# Shaping a minibinder for MobC

A phenylalanine with two leucines for neighbours stands out at one end of a helical surface on MobC, a plasmid mobilization relaxosome protein from Bacteroidota. That surface, hydrophobic in the middle and polar at its edges, is the site for a 77-residue minibinder.

Target sequence: MARPKKDIESLKAIRVNVRMTVNEYLIVSGNAATLGMGIPDYVRKKITSRPLPRTKITPENRQLFVELSRIGNNINQLTRNSHLRMHAPKSLFYQLGKLRKVIHELKSEIKKR

Starting binder: SAAEYAVDFEELGDRVRARFTGPAFEVRLELDEDGDINIAQIPKKKSLSEEELEAMYEALAAVLQLVVDFLKRELAQ

Predicted complex (target, then binder):
């Protein structure tokens, strides 16, 4: 079927040769194996400091994703910390307010796209 | 007992509906098509004990967490 080829920027066309000490190689090999990854894939993701997502997160959506992660962590702390549970109603509604803001921004971004 | 509590979470396109049901209360949350969160905390008795109130707020936290996780998945696609 006539589909466009990948953009040249997405091709794995450039080879870089790197020497490692034995210890460095064993660290890389061990880390890659723990993640179920091949060494070249692990190295590429590690050097480019990119997260391991199934899909891309656009620059404008990155802030929303970070804020959602903060809200979720705060909610989780409210349910696990017995000291914080005495203040949970106020703190929980504060997180709900933040969540409503994120949803409004997300809805606007999806509508534009 | 465990049979007394239920959690239901439904994703219908861009809508979300969550329900946490217990013997003394029910917490409902809906994320509608317009992006508005609608929450109902429904007591099943005239007054809830301190323990029951804490459980109701924990239930609210649980349904909110499910919405957070849903939205994170939407952004990561």
């Amino acid at each position: 079927m006539a589909r466009p080829k990948k953009d040249i920027e997405s091709l794995k066309a450039i080879r870089v040769n790197v020497r490692m000490t034995v210890n460095e190689y064993l660290i890389v090999s061990g880390n890659a194996a723990t993640l179920g990854m091949g060494i070249p894939d692990y190295v590429r993701k590690k050097i480019t400091s990119r997260p391991l997502p199934r899909t891309k997160i656009t620059p404008e959506n990155r802030q929303l994703f970070v804020e959602l992660s903060r809200i979720g962590n705060n909610i989780n702390q409210l349910t696990r910390n017995s000291h914080l549970r005495m203040h949970a109603p106020k703190s929980l509604f504060y997180q709900l307010g933040k969540l409503r803001k994120v949803i409004h921004e997300l809805k606007s971004e999806i509508k534009k796209r | 007992s465990a049979a007394e509590y239920a959690v239901d979470f439904e994703e219908l396109g861009d809508r979300v509906r969550a329900r946490f049901t217990g013997p003394a209360f029910e917490v409902r949350l809906e994320l509608d098509e317009d992006g508005d969160i609608n929450i109902a905390q429904i007591p099943k008795k005239k007054s809830l004990s301190e323990e029951e109130l804490e459980a109701m707020y924990e239930a609210l936290a649980a349904v909110l967490q499910l919405v957070v996780d849903f939205l994170k998945r939407e952004l990561a696609q």

Nothing here is measured in a lab: every structure and outcome is a computed prediction. Each candidate adds substitutions to the template, the best design so far, and they carry forward only if it becomes the new template. Substitutions are always in the binder.

## Candidate 1

Imagine the template with D34→E, E58→F and L60→I. How does its affinity compare?

Predicted affinity is roughly unchanged. Binder F58 gains contact with target T79, while I60 keeps target L92 but loses F93. Loop position 34 still only grazes target K107. Gains and losses may cancel.

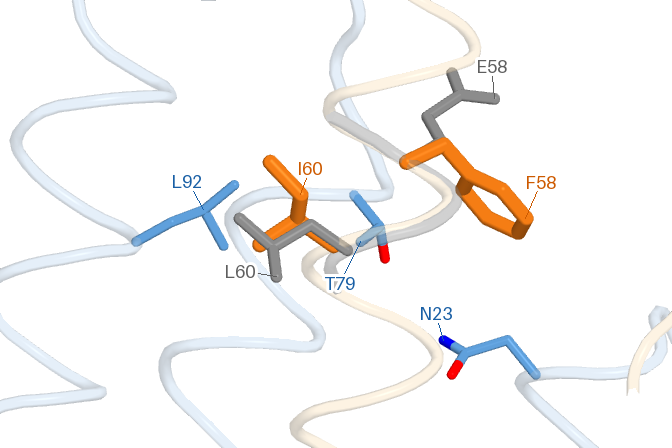
E58→F and L60→I near target T79 and L92, with old side chains gray, new ones orange and target residues blue. Dashes in these pictures mark polar contacts in a single prediction; the text goes by what most predictions agree on, which may be fewer bonds.

## Candidate 2

Is the pair I37→L and Y57→L affinity-enhancing, affinity-reducing or neutral?

Strongly reducing, in the prediction, with no reliable binding pose. In the template, strand residue I37 lies against target L96, L99 and I103, and helix residue Y57 against target P89. Losing the broad tyrosine ring may be costly, but neither substitution is tested alone.

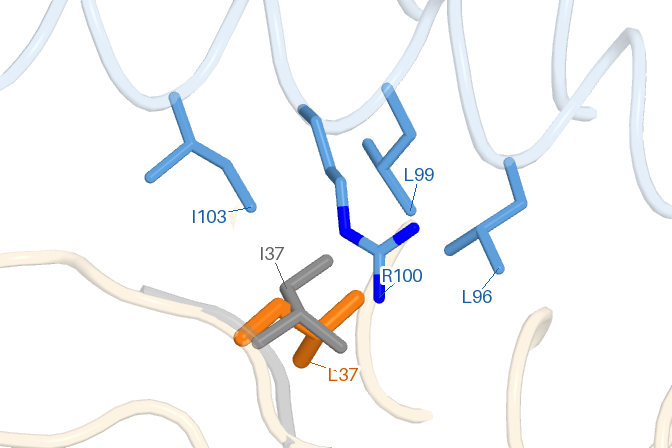
I37→L overlaid on the template's pose, near target L96, L99, R100 and I103.

## Candidate 3

True or false: a variant with G35→V and A61→I binds about as well as the template?

False; it is predicted to bind worse. Binder A61 meets only target L92, whereas I61 also reaches I75, L78 and T79. Strand position 35 stays marginal, but nearby binder E33 loses its backbone hydrogen bond to target K107. Added packing does not guarantee a better design.

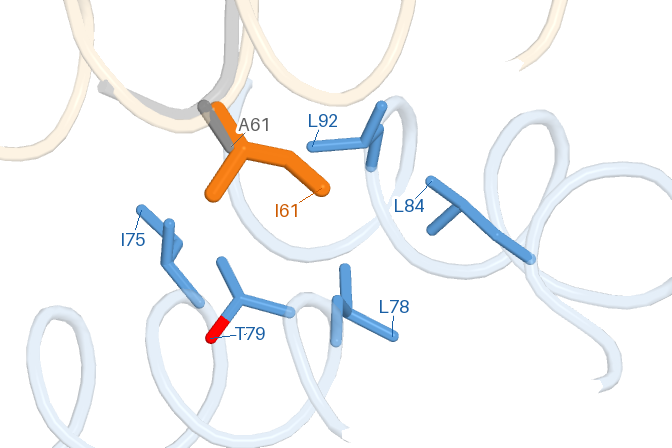
A61→I among target I75, L78, T79 and L92.

## Candidate 4

Suppose the only changes are L66→A and L75→A. What happens to affinity?

Predicted affinity falls sharply, and the binder cannot be placed with confidence. Binder L66 has no lasting target contact, while L75 nestles among target N61, L64, F65 and L106. Trimming both leucines may weaken that patch and the binder's own fold.

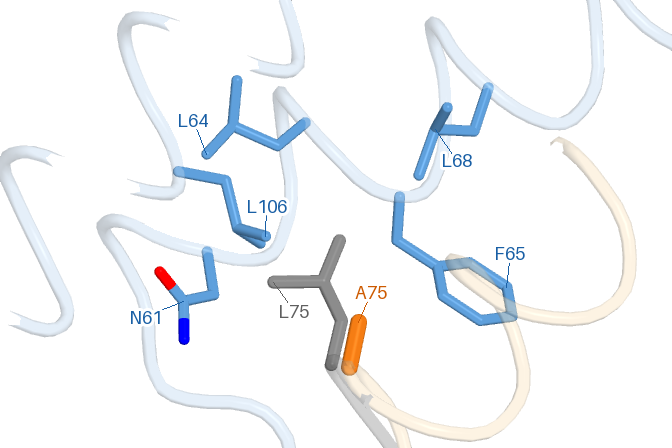
L75→A overlaid on the template's pose, near target N61, L64, F65 and L106.

## Candidate 5

Do L60→P and A61→G enhance affinity, reduce it or leave it alone?

They greatly reduce predicted affinity, leaving the pose uncertain. Both original residues rest on target L92, and binder L60 also meets target F93. Proline interrupts helical hydrogen bonding and glycine adds flexibility, so this turn of helix probably suffers.

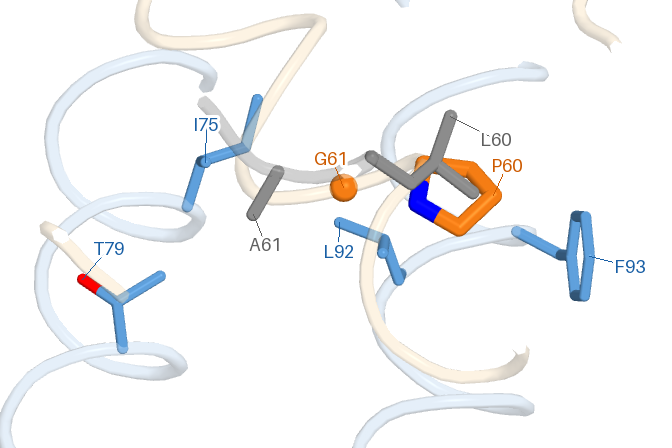
L60→P and A61→G overlaid on the template's pose, near target L92 and F93.

## Candidate 6

Is it true that E58→W, L64→W and K72→I leave binding about equal?

No; modelled binding is far worse, with no dependable pose. Binder E58 has no steady partner, but L64 touches target L92, and K72 lies along target F65 and L68 while hydrogen bonding to S69. Isoleucine cannot make that bond, and tryptophan may crowd position 64.

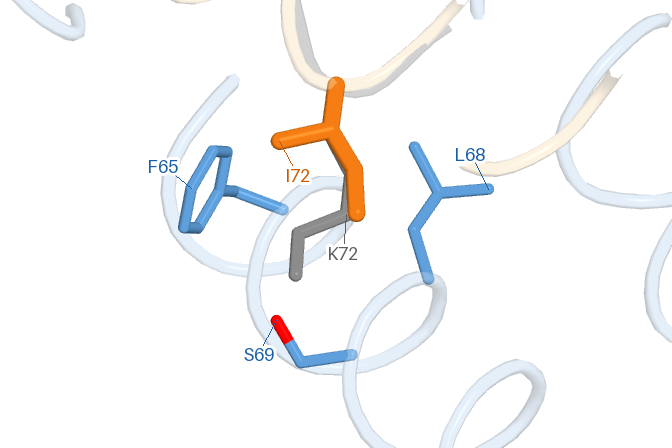
K72→I overlaid on the template's pose, near target F65, L68 and S69.

## Candidate 7

Picture a version with L31→A, E33→Y and A76→D. Is its affinity higher, lower or similar?

Much lower, as computed, and no convincing complex forms. In the template, strand residue L31 covers target I103, loop residue E33 makes a backbone hydrogen bond to target K107, and helix residue A76 brushes target F65. Lost packing or a charge beside the phenylalanine could each contribute.

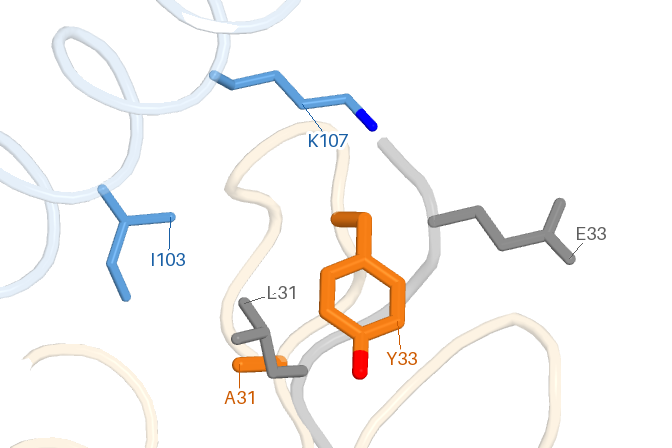
E33→Y and L31→A overlaid on the template's pose, near target I103 and K107.

## Candidate 8

How would you class E58→Q with E74→Q: enhancing, reducing or neutral?

Enhancing, by prediction, and this becomes the template. Neither helix glutamate has a steady target contact. Binder Q58 now rests on target T79 and hydrogen bonds to its backbone, while Q74 remains free. Glutamine can donate a hydrogen bond where glutamate cannot, which may help, as may removing two negative charges.

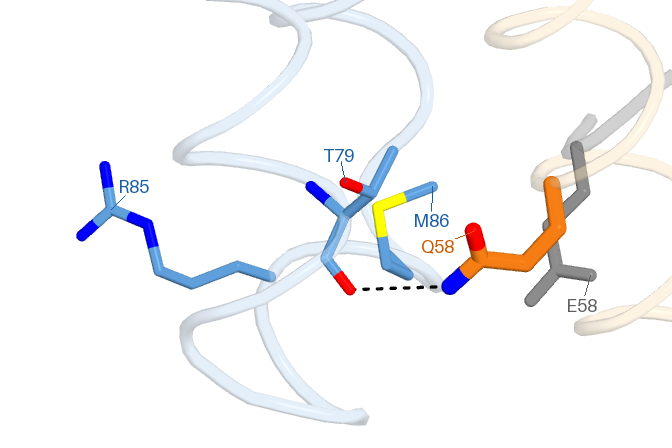
E58→Q near target T79, R85 and M86.

## Candidate 9

True or false: Y57→K and K72→E make little difference to binding?

False; predicted binding is far weaker, with no trustworthy pose. Binder Y57 covers target P89 and L92 in the template, and K72 spans target F65, L68 and S69. Lysine probably replaces the ring poorly, while glutamate shortens position 72 and reverses its charge.

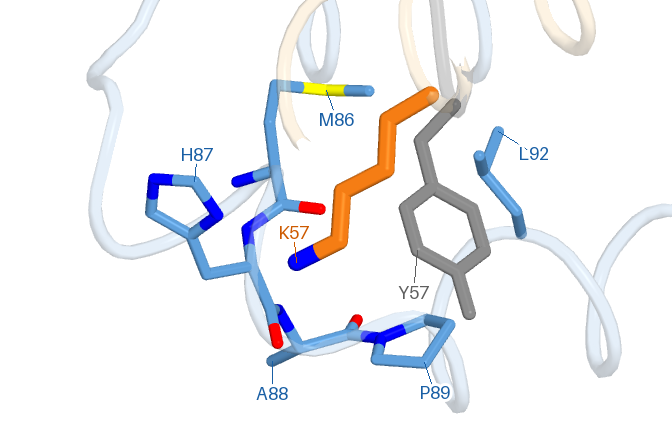
Y57→K overlaid on the template's pose, near target P89 and L92.

## Candidate 10

Imagine adding V67→A, Q74→I and L75→A. How does affinity compare?

It is predicted to be lower. Binder position 67 loses target L99, and position 75 keeps target F65 but gives up N61, L64 and L106. Binder I74 picks up target L106, apparently too little to offset the two smaller side chains.

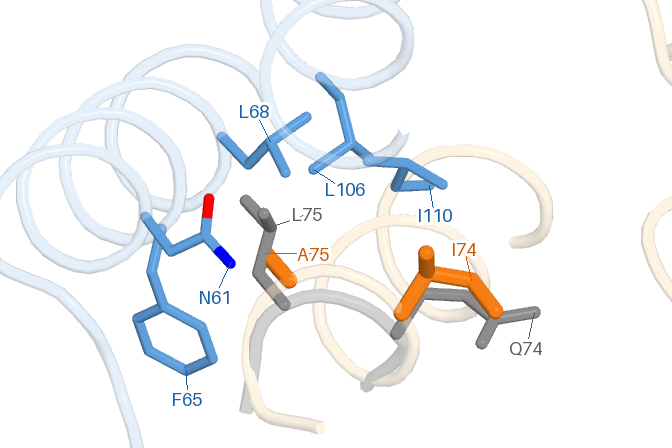
L75→A and Q74→I near target F65, L106 and I110.

## Candidate 11

Are Q65→T and K72→N together enhancing, reducing or neutral for affinity?

Strongly reducing, as modelled, with the pose unresolved. In the template, binder Q65 sits over target G72. Threonine suits a helix less well, and asparagine is probably too short to copy binder K72's reach across target F65 and L68 to S69.

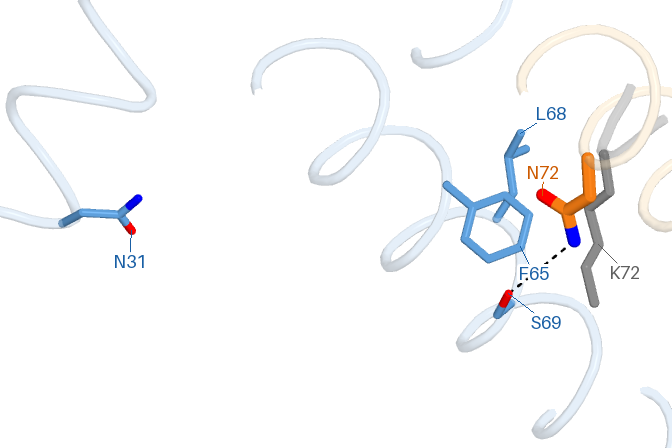
K72→N with target F65, L68 and S69.

## Candidate 12

A variant with E50→K and L75→A binds about as well as the template: true or false?

False; it is expected to bind worse. Binder position 50 has no stable contact either way, and A75 only skims the patch around target F65 and L106 that leucine fills. The pose shifts, and binder Q58 loses target T79, suggesting that local changes can disturb distant contacts.

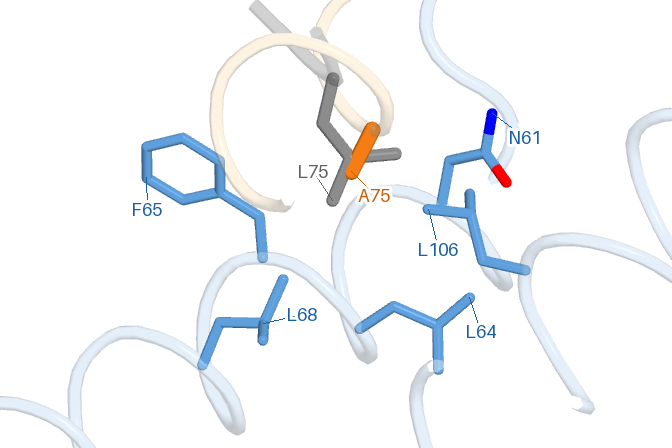
L75→A near target N61, L64, F65 and L106.

## Candidate 13

Suppose the template takes I37→L and Q65→L. Where does affinity go?

Predicted affinity rises, and both substitutions carry forward. Binder L65 keeps target G72 and adds I75 and N76; a glycine plausibly leaves room for a hydrophobic partner. Binder L37 trades packing on target L96 for R100 and retains its backbone hydrogen bond. The credit cannot be divided between them.

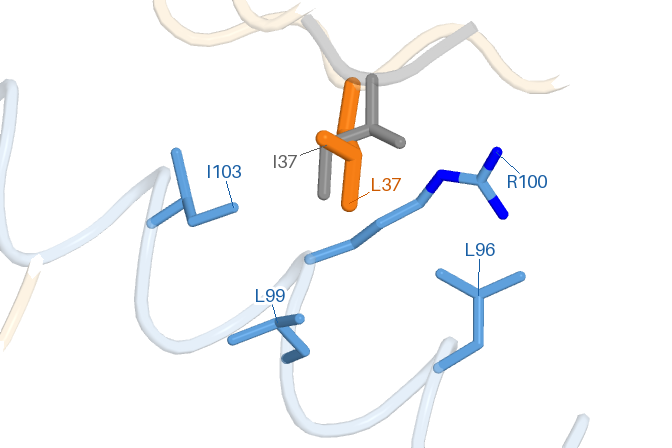
I37→L near target L96, L99, R100 and I103.

## Candidate 14

Which describes E50→D, E54→K and L75→A: enhancing, reducing or neutral?

Neutral, in the prediction. Binder positions 50 and 54 lose touch with target R85. A75 keeps target F65 and L106, loses L64 and makes a backbone hydrogen bond to N61, while binder G35 gains one to target H104. These bonds may compensate, though the contacts do not fully explain why alanine is tolerated here.

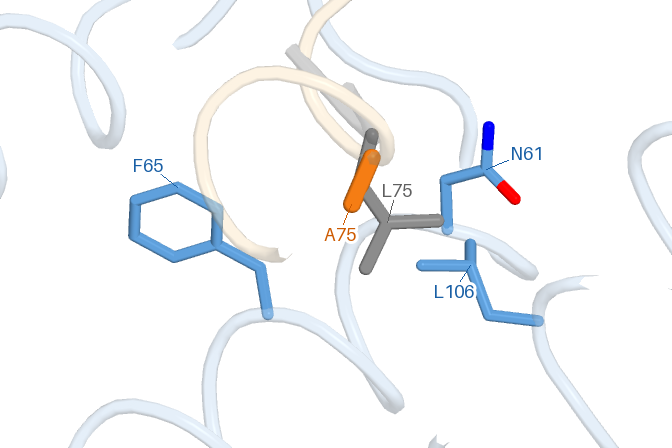
L75→A near target N61, F65 and L106.

## Candidate 15

Is it true that D14→G, E33→D and L71→S leave binding about the same?

No; predicted binding improves, making this the template. Binder loop position 14 loses its salt bridge to target K107 but keeps a backbone hydrogen bond, and D33 stays peripheral. Binder S71 retains target L68 while releasing I103 and L106. Meanwhile, binder Q74 gains target L106, I110 and a hydrogen bond to K107. The smaller serine may make room for this, but its effect is not isolated.

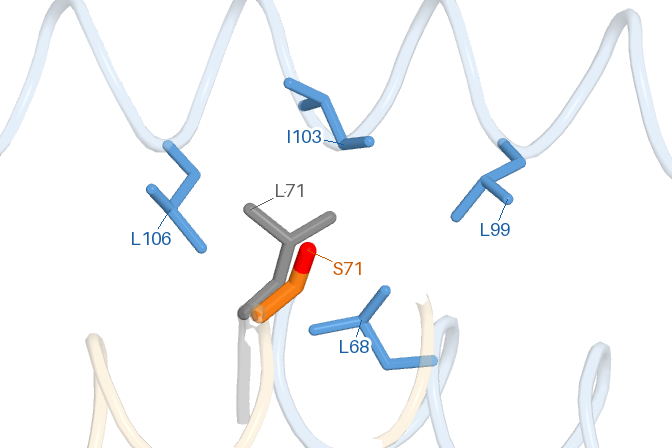
L71→S near target L68, I103 and L106.

## Candidate 16

Picture the template with E50→W and L64→R. How does its affinity compare?

Computed affinity is far lower, and no reliable pose emerges. In the template, binder E50 forms a salt bridge with target R85, and L64 sits among target I75, L92 and L96. Tryptophan cannot keep the bridge, and arginine would probably bury a charge among hydrophobic residues.

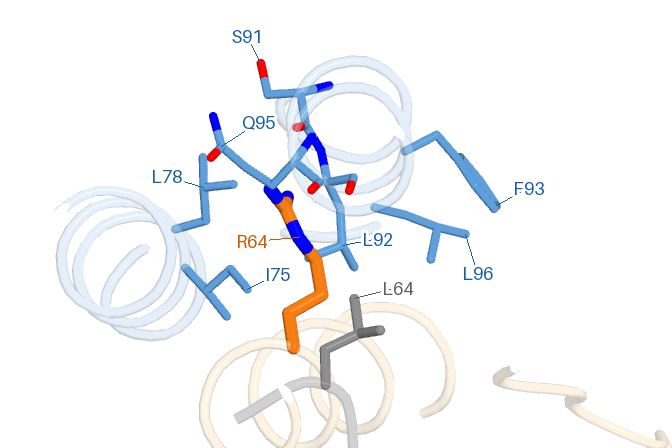
L64→R overlaid on the template's pose, near target I75, L92 and L96.

## Candidate 17

Do L60→I, K72→W and L75→D enhance, reduce or preserve affinity?

They sharply reduce predicted affinity, leaving the binder's placement in doubt. L60→I, opposite target L92 and F93, is tolerated in candidate 1, so suspicion falls on the others. Binder W72 would likely forfeit the bond to target S69, and D75 would bring charge to target L64, F65 and L106.

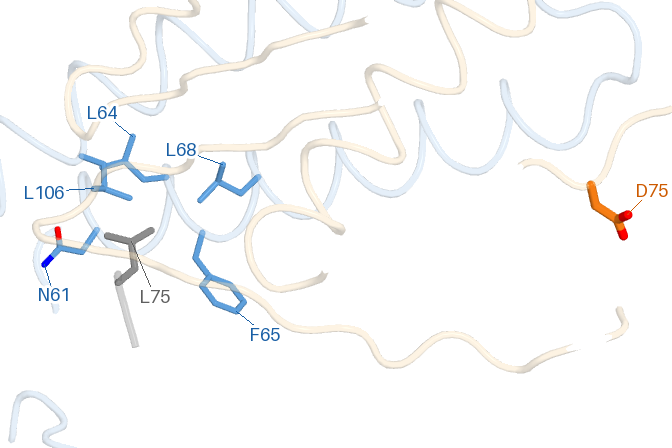
L75→D overlaid on the template's pose, near target L64, F65 and L106.

## Candidate 18

True or false: a variant with D32→Y and L60→M roughly matches the template?

True; predicted binding is about equal. Binder M60 covers target L92 and F93 as leucine does, consistent with their similar size and hydrophobicity. Strand position 32 only brushes target K107 with either side chain.

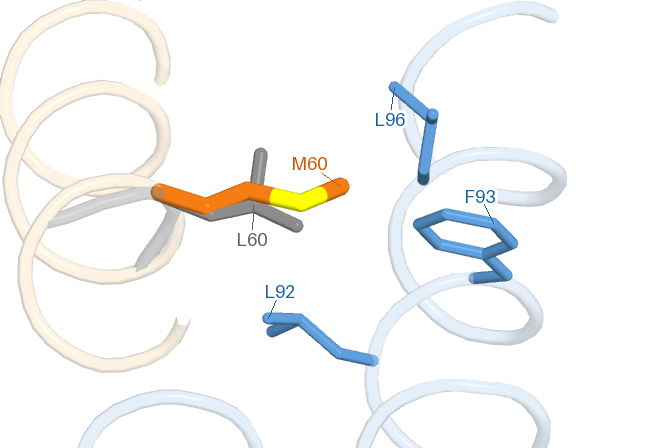
L60→M near target L92, F93 and L96.

## Candidate 19

Imagine changing only L53→I and A61→G. What becomes of affinity?

Predicted affinity drops steeply, with no credible pose. In the template, binder L53 leans on target R85 and A61 on target L92. Both replacements favor helices less than the originals, and glycine removes a packing methyl group, so helix and interface may weaken together.

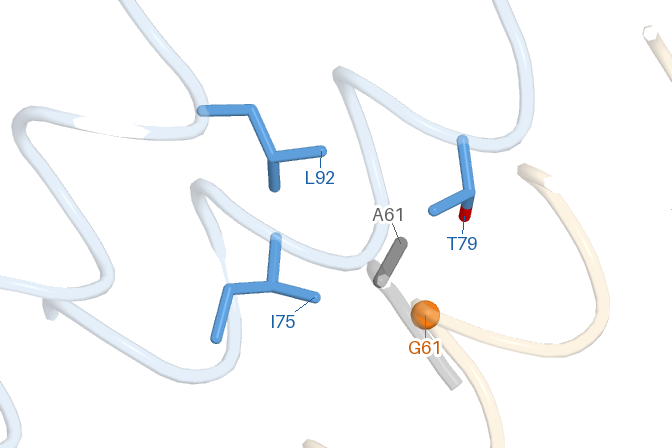
A61→G with target I75, T79 and L92.

## Which design comes out ahead?

Candidate 15 does, with far better predicted binding than the start. It carries D14→G, E33→D, I37→L, E58→Q, Q65→L, L71→S and E74→Q.

Final binder: SAAEYAVDFEELGGRVRARFTGPAFEVRLELDDDGDLNIAQIPKKKSLSEEELEAMYQALAAVLLLVVDFSKRQLAQ

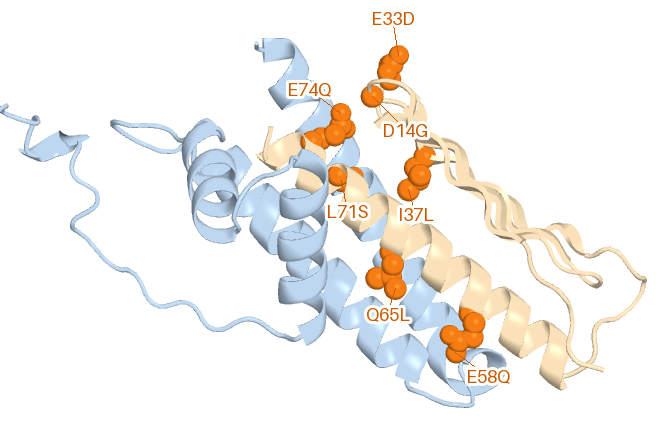
The final complex, with the target pale blue, the binder pale orange and side chains that differ from the start as orange spheres.

## What does MobC want from a binder?

The predictions favor a hydrophobic helix face backed by strands, although grouped substitutions make each residue's role an inference. Binder L60, A61, L64, L65 and V68 cover the target surface around L68, G72, I75, L92 and F93, and methionine also serves at position 60. From the strands, binder L31, L37 and I39 meet target L96, L99 and I103. Near target F65, the favored binder residues are a long lysine at 72 and leucine at 75, where alanine is tolerated in only one setting.

At the edges, the predictions favor polar partners: binder E50 for target R85, Q58 for the backbone of target T79, and Q74 for target K107. They argue against charge at binder positions 64 and 75, tryptophan at 64, proline or glycine in the middle of the helix, and giving up the ring of Y57 or the reach of K72.